Client: The site I'm looking at features an arginine on a loop, beside hydrophobic strand residues. It belongs to an ImmA/IrrE family metallo-endopeptidase from Listeria monocytogenes, and my binder is an 80-residue minibinder.

Target: MEMSEYIQQQIKKLVNIHETRNPFIIAKEKRILVLKEDLGEVYGYYNRVNRIKMIHLNNRFPEERQLFTCAHELCHALIHHDENTPQLSKQTIVSEWKVEKEANYFATQLLIDESHLEHYIDTIDKIISFYGLPEEMKKYL

Starting binder: SDDDEDLTEEEQIQELKDLAKVVLEHVKKMGASEKIKKLAKDFSEQVKDLMNAFVEEGMSYEEAKKELWEIIEDVKAKAQ

Computed backbone of the complex, before any changes:
């Protein structure tokens, strides 16, 4: 199964179960601890201690970046949960590592709900801006 | 699986304590203000009461887990 096809199937299942695309609500219903803290220049990261899954978000960034980061780390919590995953930052958001590419694709596809079409938003630049996505996510559209 | 049904009572107790400990340490890292100290103390007392209900008073593991997550969400909201 292709990476994009698998990720789309996982998103479809999550949206059907949780009736939302909001990663904060999905994390809460999945009993994933979301912690907001000062992480310097790091956007966020996923880790697990025993059976406790945690998403750490940097409260120094705007809400739109925290939303994207939560969606990115949610992919690690749900799909990559037994893997060593890197911290998300300005430097690592462009990583070509498979798990990072999957998490970026997951986050982008989860957050884009087609509502931009009602506003006649039809270019990649405008879609990125409409959803508050990082500029680097253009390649996943 | 995300299922906890195979845990012994001792493992259930430890899992709730580990989760509470992670949250308590997070709250304490937010600072040394009197607000944060009170939040940490109140959280610890709520967890203590919950563990007593679970261990001594017949509360089920599933209800104890649900209650702990509600206490966690409450302290997170107050810390913001």
């Amino acid at each position: 199964m292709e990476m994009s096809e698998y990720i789309q199937q996982q998103i479809k299942k999550l949206v059907n179960i949780h009736e939302t695309r909001n990663p904060f609500i999905i994390a809460k219903e999945k009993r994933i601890l979301v912690l907001k803290e000062d992480l310097g220049e790091v956007y966020g990261y996923y880790n697990r201690v025993n059976r406790i899954k945690m998403i750490h978000l940097n409260n120094r960034f705007p809400e739109e970046r925290q939303l994207f980061t939560c969606a990115h780390e949610l992919c690690h919590a749900l799909i990559h949960h037994d893997e060593n995953t890197p911290q998300l930052s300005k430097q690592t958001i462009v990583s070509e590592w498979k798990v990072e590419k999957e998490a970026n694709y997951f986050a982008t596809q989860l957050l884009i709900d087609e509502s931009h079409l009602e506003h006649y938003i039809d270019t990649i630049d405008k879609i990125i801006s409409f959803y508050g996505l990082p500029e680097e996510m253009k390649k996943y559209l | 699986s995300d299922d906890d049904e195979d845990l012994t009572e001792e493992e259930q107790i430890q899992e709730l304590k580990d989760l509470a400990k992670v949250v308590l340490e997070h709250v304490k890292k937010m600072g040394a203000s009197e607000k944060i100290k009170k939040l940490a103390k109140d959280f610890s007392e709520q967890v203590k009461d919950l563990m007593n209900a679970f261990v001594e008073e017949g509360m089920s593991y599933e209800e104890a887990k649900k209650e702990l997550w509600e206490i966690i969400e409450d302290v997170k909201a107050k810390a913001q």

Consultant: That is the target's Arg51, and the strand residues include its Leu33, Leu35 and Ile52. All the structures and outcomes we discuss are computed, not measured.

Client: In the binder, loop residue Asp2 grazes target Arg51. What is the consequence of D2I?

Consultant: Greatly reduced predicted binding, with no reliable pose. Losing an acid near a basic patch may matter, though so faint a contact hardly explains it.

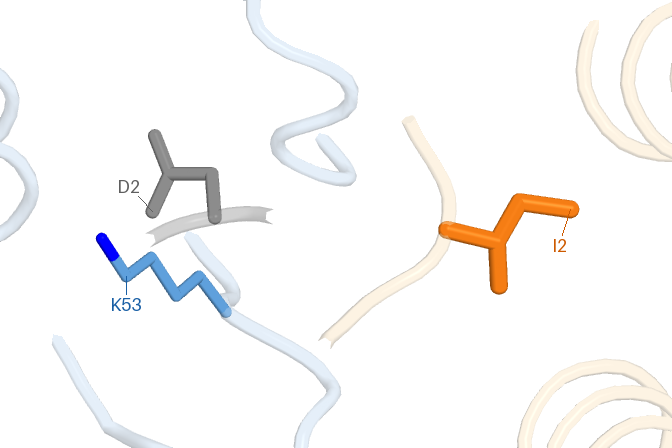
D2I overlaid on the earlier pose near target Lys53, with the old side chain gray, the new one orange and target residues blue. The close-ups each come from a single predicted structure, whose polar contacts are dashed; only those that persist from model to model count as bonds in the text.

Client: Glu73, in helix 3, rests against target Lys28. Does E73K make the binder stickier?

Consultant: No, far less sticky in the prediction. The binder docks differently and Lys73 has no lasting contact. Placing a positive charge opposite a lysine probably repels it.

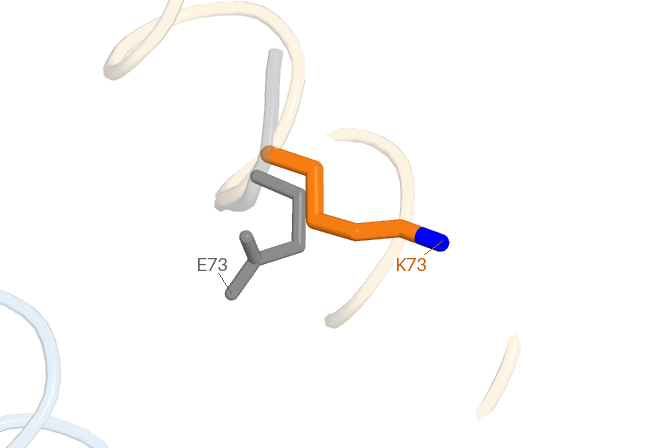
E73K with the old binder overlaid on the new pose, and no target residue close enough to draw.

Client: Lys38, in helix 2, has no regular contact with the target. How does K38Q fare?

Consultant: About equally, as modelled. Gln38 also stays clear, which likely explains the indifference. We keep the starting design.

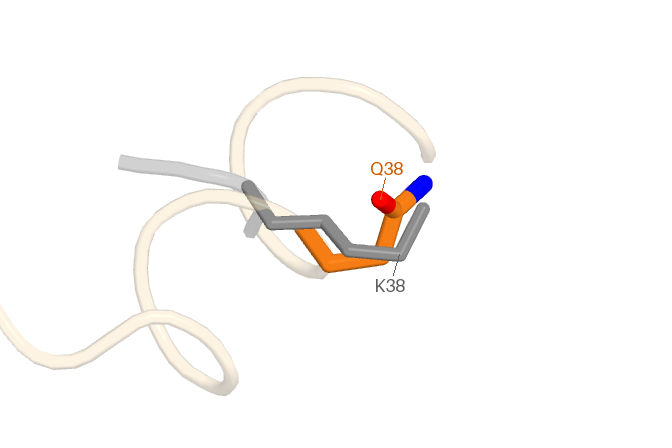
K38Q, with no target residue near enough to show.

Client: Leu19 packs against target Ile52, His26 against Leu35, and Trp69 against Arg31 and Leu33, while Lys66 brushes Arg31. Does L19F/H26R/K66E/W69E strengthen or weaken the complex?

Consultant: It is predicted to weaken it severely, leaving no credible pose. Two packing residues become charged, which may spoil the hydrophobic contact, but no single replacement can be blamed.

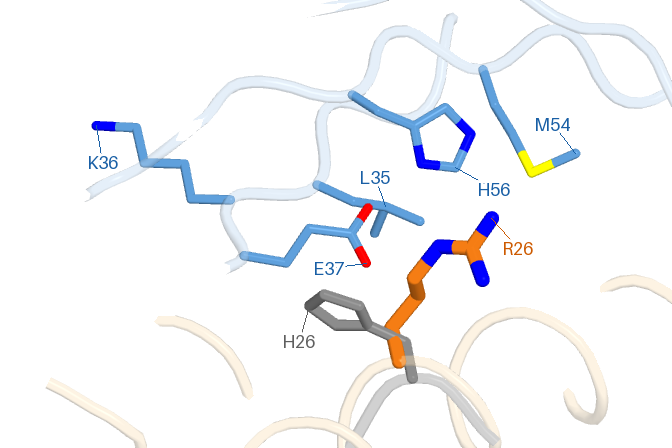
H26R overlaid on the earlier pose, near target Leu35, Lys36 and Glu37.

Client: Back to Glu73, against target Lys28. What does E73Y do?

Consultant: Predicted binding drops. Tyr73 packs on that lysine and hydrogen-bonds to its backbone, while binder Lys65 comes close to the like-charged target Arg31. The new bond apparently cannot make up for poorer charge matching.

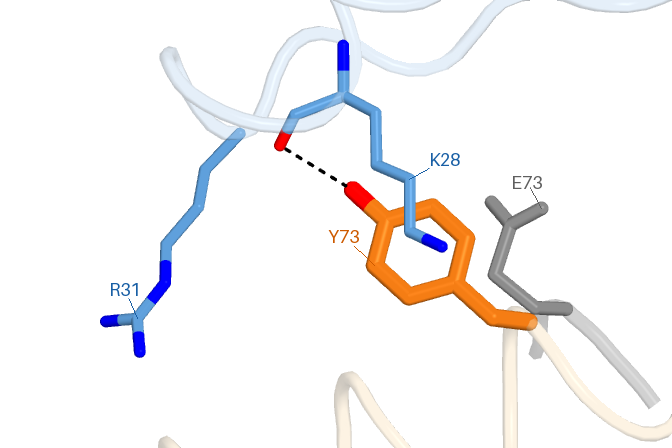
E73Y with target Lys28 and Arg31.

Client: Glu15 lies against target Arg51, which Asp4 skims. Val23 packs on target Leu33, which Ile72 just reaches. Is D4E/E15Q/V23I/I72V stickier?

Consultant: No, it is expected to be less sticky. Glu4 loses contact and Gln15 only grazes the arginine, while Ile23 and Val72 behave like their predecessors. New contacts with target Asn50, Met54 and Glu37 don't compensate. Neutralising position 15 is a plausible cause, though not isolated here.

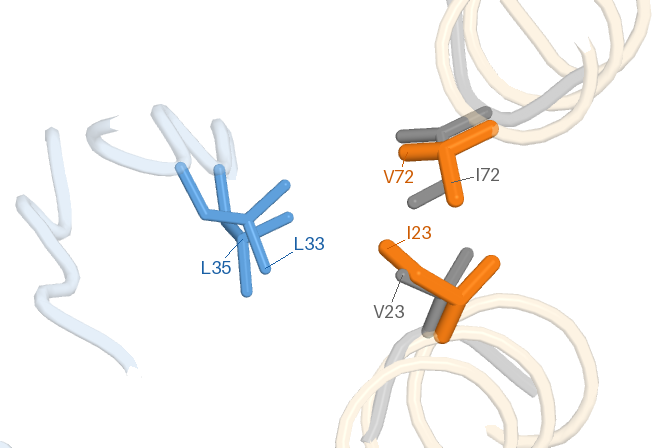
V23I and I72V with target Leu33 and Leu35.

Client: Asp3 makes a backbone hydrogen bond to target Arg51, beside Asp4 and Glu15, and Gln80 brushes target Lys36. How does D3N/D4K/E15D/Q80R compare?

Consultant: It fares far worse in the model, with no dependable pose. Removing two acids and adding two bases may be a poor match for this basic site.

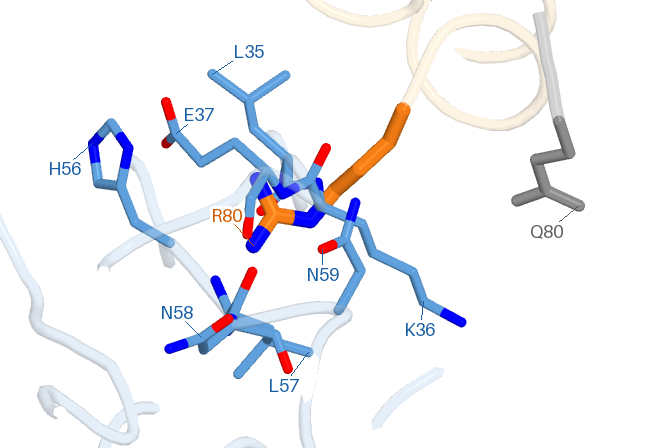
Q80R overlaid on the earlier pose, near target Leu35, Lys36 and Glu37.

Client: Lys65, in helix 3, makes no consistent target contact. Does K65S strengthen or weaken the complex?

Consultant: It strengthens the predicted complex, and this variant becomes the current lead. Ser65 lightly touches target Arg31, and binder Asp18 gains a hydrogen bond to target Asn50. Removing a positive charge near Arg31 probably eases repulsion.

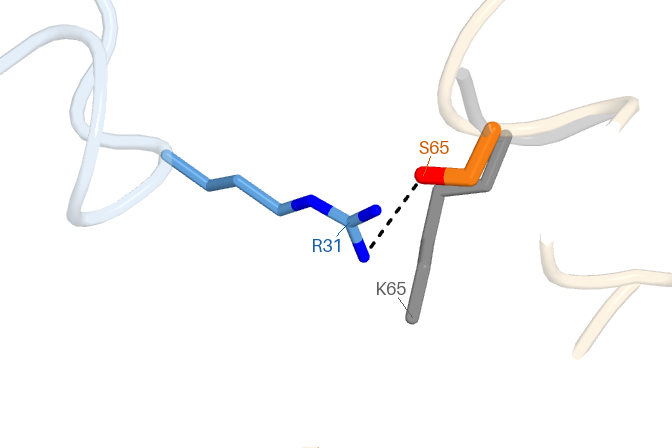
K65S with target Arg31.

Client: Now take that Asp18 bond, Asp3 and Asp4 at target Arg51, and Lys66 at the edge of Arg31. What follows from D3L/D4Q/D18F/K66E?

Consultant: Much reduced computed binding, without a convincing pose. Three acids disappear from around the target's Asn50 and Arg51, which could be the problem, but their effects are inseparable.

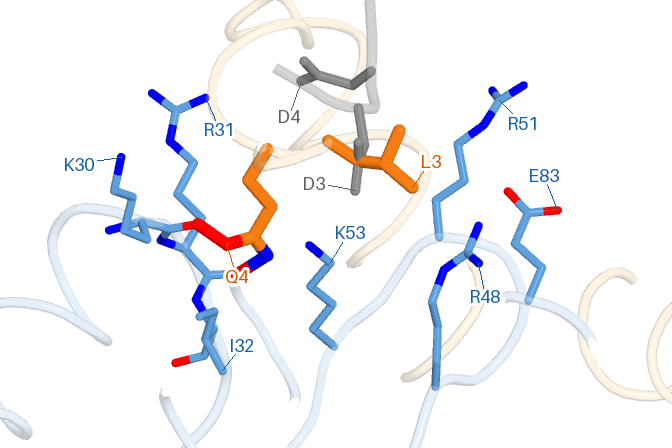
D3L and D4Q with target residues including Arg31, Arg48, Arg51 and Lys53.

Client: In the current lead, Glu15 forms a salt bridge with target Arg51, Asp18 bonds to Asn50, Leu19 packs on Ile52 and Ile72 grazes Leu33. Is E15A/D18F/L19I/I72L stickier?

Consultant: No, far less sticky by prediction, and no pose is trustworthy. Alanine and phenylalanine cannot supply those polar contacts, although the reshaped hydrophobic residues may contribute too.

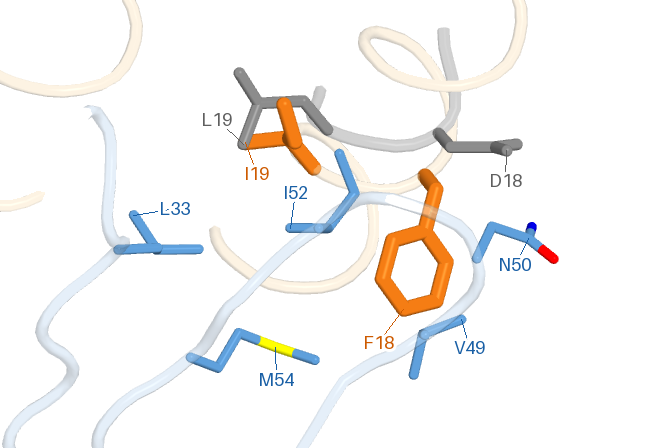
D18F and L19I overlaid on the earlier pose, near target Leu33, Asn50 and Ile52.

Client: Leu7 leans on target Arg51, and His26 packs on Leu35 while bonding to the Lys36 backbone. With Asp18 at target Asn50 and Glu73 at Lys28, how does L7S/D18N/H26M/E73S fare?

Consultant: Far worse, according to the model, which cannot place it confidently. Two acids go, and methionine cannot reproduce histidine's hydrogen bond, so several losses may add up.

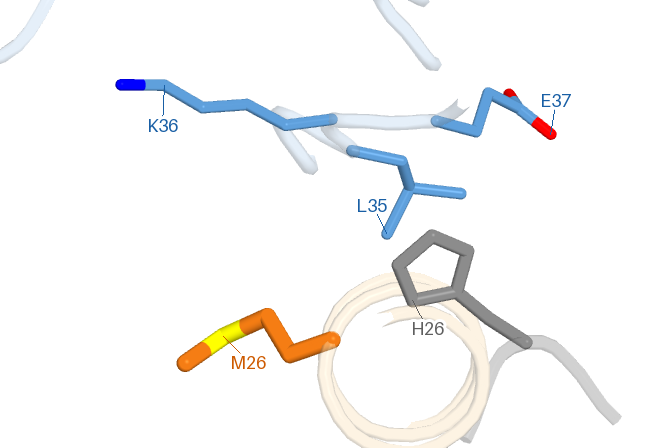
H26M overlaid on the earlier pose, with target Leu35, Lys36 and Glu37.

Client: Lys76 hydrogen-bonds to the backbone of target Val34. Asp3 and Glu15 engage target Arg51, and His26 meets Leu35 and Lys36. Does D3E/E15D/H26Y/K76L strengthen or weaken the complex?

Consultant: It is predicted to strengthen it, making this the current lead. Glu3 and Asp15 both form salt bridges with target Arg51. Tyr26 keeps the backbone bond and packs on target Leu35 and Lys36, while Leu76 trades its bond for packing on Leu35.

Elsewhere, binder Leu19 reaches target Leu33, Glu73 pairs with Lys28, and Gln80 bonds to the Val34 backbone. Better hydrophobic cover with the acids retained may explain the gain, but the credit is shared.

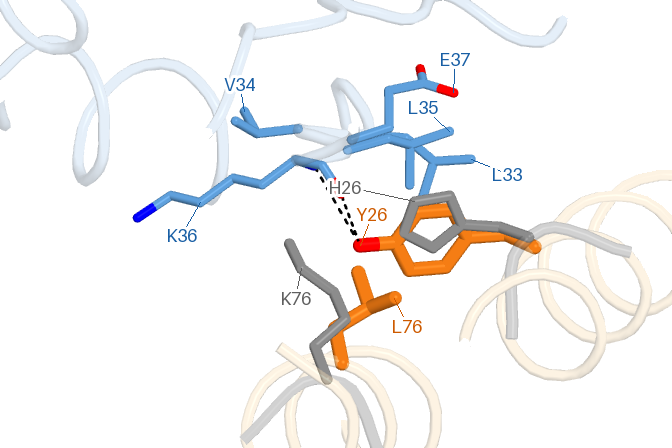
H26Y and K76L with target Val34, Leu35 and Lys36.

Client: Glu3 and Leu7 contact target Arg51, Lys66 skims Arg31, and Trp69 spans Arg31, Ile32 and Leu33. What is the effect of E3S/L7F/K66N/W69F?

Consultant: Reduced binding is expected. Phe7 still packs on target Arg51 and Asn66 gains a hydrogen bond to Arg31, but Ser3 loses the salt bridge and Phe69 reaches only Arg31. The missing charge and smaller ring are both suspects.

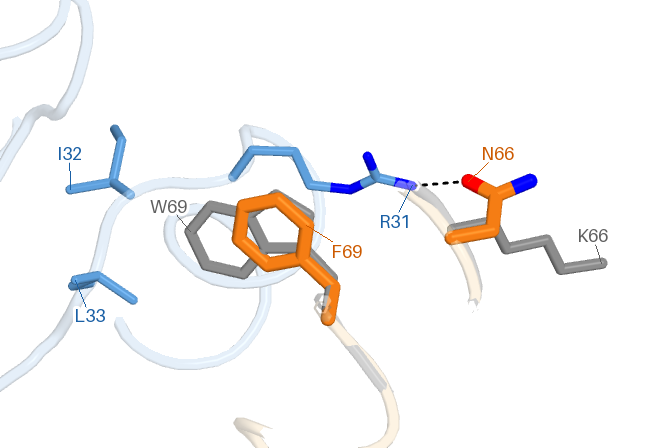
W69F and K66N with target Arg31, Ile32 and Leu33.

Client: Asp15, in helix 1, has its salt bridge to target Arg51. Does D15Q make the binder stickier?

Consultant: No, much less sticky, as computed. Gln15 merely brushes target Arg31, Arg51 and Ile52. As the sole replacement, it is good evidence that this position needs a negative charge.

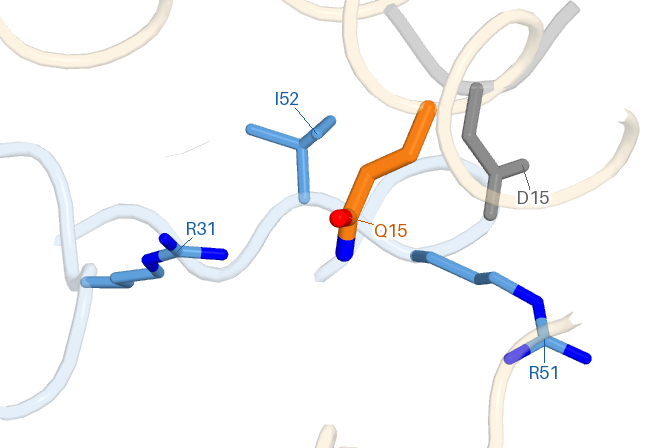
D15Q with target Arg31, Arg51 and Ile52.

Client: Glu73 now both packs and pairs with target Lys28. How does E73D compare?

Consultant: It fares about equally in the prediction, so the current lead stays. The shorter Asp73 hardly reaches the lysine. Given the lysine and tyrosine results, negative charge seems to matter more here than a direct salt bridge.

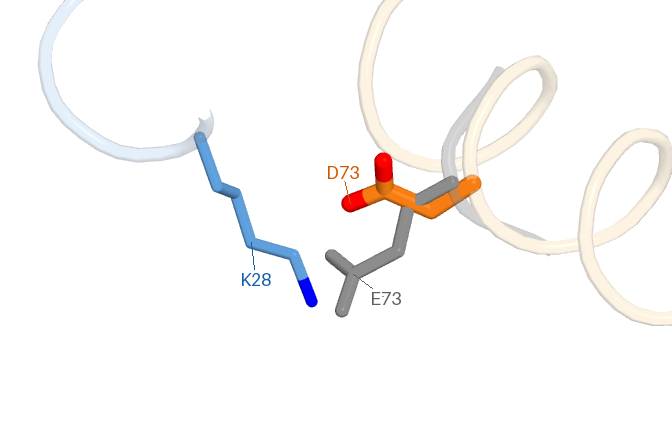
E73D with target Lys28.

Client: Asp4 now pairs with target Arg51, Leu19 covers Leu33 and Ile52, and Tyr26 and Leu76 both contact Leu35. Does D4G/L19F/Y26N/L76S strengthen or weaken the complex?

Consultant: It greatly weakens the modelled complex, and the binder moves to another surface. Gly4 loses contact, Phe19 meets target Ile93, Val94 and Trp97, Asn26 meets Pro86, Gln87 and Glu96, and Ser76 meets Leu88. Stripping the cover from Leu35 may help dislodge it.

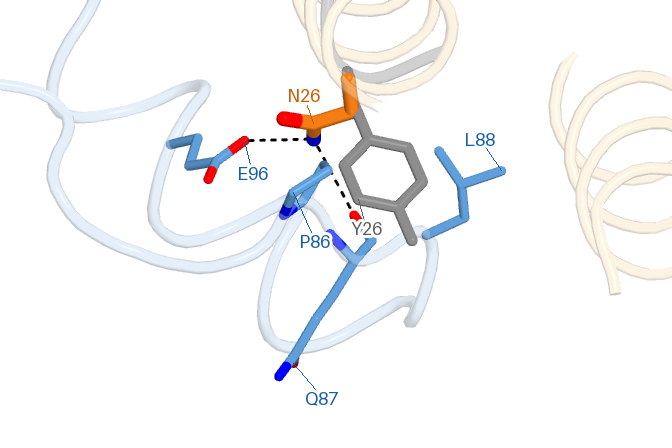
Y26N with the old binder overlaid on the new pose, near target Pro86, Gln87, Leu88 and Glu96.

Client: Val22, in helix 1, packs against target Ile52. What does V22I do?

Consultant: It enhances predicted binding and becomes the current lead. Ile22 reaches target Met54 as well as Ile52, its extra carbon probably filling spare space. Binder Glu11 and Asp15 also pack against target Arg51, though Gln80 loses its backbone bond.

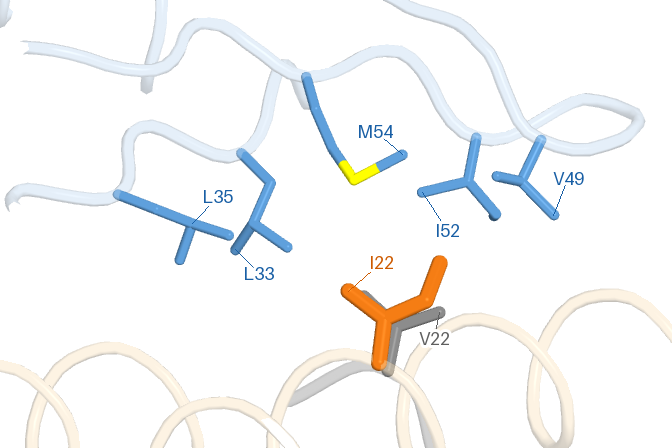
V22I with target residues including Ile52 and Met54.

Client: Leu19 sits against target Leu33 and Ile52. Is L19D stickier?

Consultant: No, it is predicted to be far less sticky. Asp19 pairs with target Arg51 and still touches Ile52, but loses Leu33, and the pose shifts. Despite some gains elsewhere, binder Leu7 and Glu11 leave the arginine and Asp18 loses its bond to target Asn50. A charge seems ill suited to this hydrophobic spot, even with a salt bridge available.

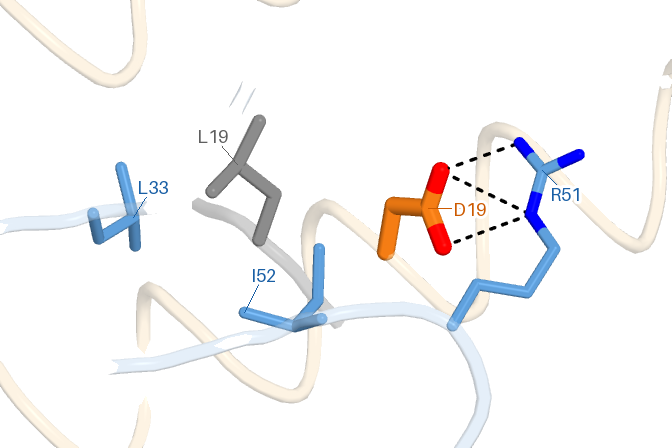
L19D with target Leu33, Arg51 and Ile52.

Client: Asp15 pairs with target Arg51, Ile22 covers Ile52 and Met54, Tyr26 holds Leu35 and Lys36, and Trp69 spans Arg31 to Leu33. How does D15E/I22V/Y26H/W69E fare?

Consultant: Far worse, as modelled. Glu15 packs without the salt bridge, Val22 touches target Val49 and Met54, His26 keeps the backbone bond, and Glu69 has no stable contact. Three replacements restore starting residues, so losing tryptophan is a natural suspect, but they may also undo earlier gains.

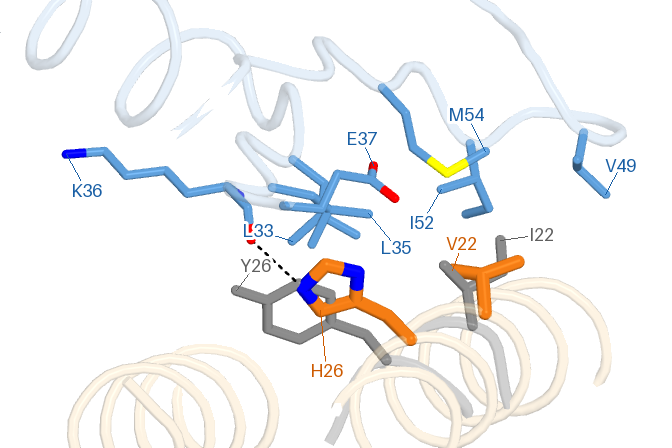
I22V and Y26H with target residues including Leu35, Lys36, Ile52 and Met54.

Client: Which design is best overall?

Consultant: The one carrying D3E/E15D/V22I/H26Y/K65S/K76L. Its predicted binding is far better than the start's, with a confidently modelled interface.

Final binder: SDEDEDLTEEEQIQDLKDLAKIVLEYVKKMGASEKIKKLAKDFSEQVKDLMNAFVEEGMSYEEASKELWEIIEDVLAKAQ

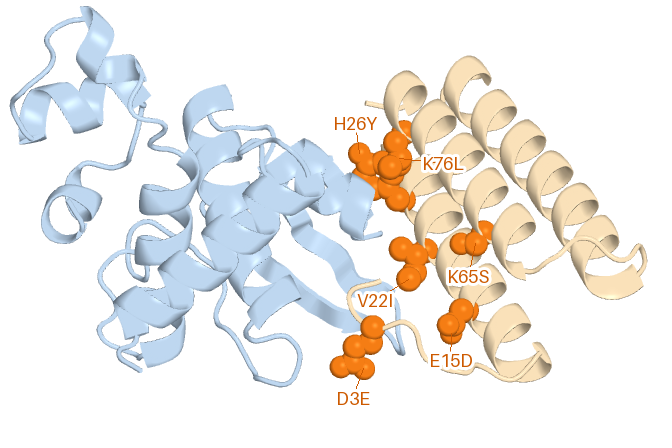
The final complex, with the target pale blue, the binder pale orange and side chains that differ from the start as orange spheres.

Client: So what does this target want from a binder?

Consultant: The predictions favor acids around a hydrophobic centre. Target Arg51 pairs with binder Glu5, Glu11 and Asp15, with the clearest evidence for position 15. Binder Asp2 pairs with target Lys53, Asp18 bonds to Asn50 and Lys29 pairs with Glu37. Either acid serves at binder position 73, facing target Lys28.

In the centre, they favor binder Leu19, Ile22 and Val23 over target Leu33, Ile52 and Met54. Tyr26 and Leu76 on target Leu35, and Trp69 across Arg31 to Leu33, also look suitable, although those positions changed only in combinations.

They disfavor a charge at binder position 19, lysine at 65 or 73, and stripping acids from position 15 or the N-terminal loop. A new hydrogen bond or salt bridge is not expected to help if it costs packing or charge matching.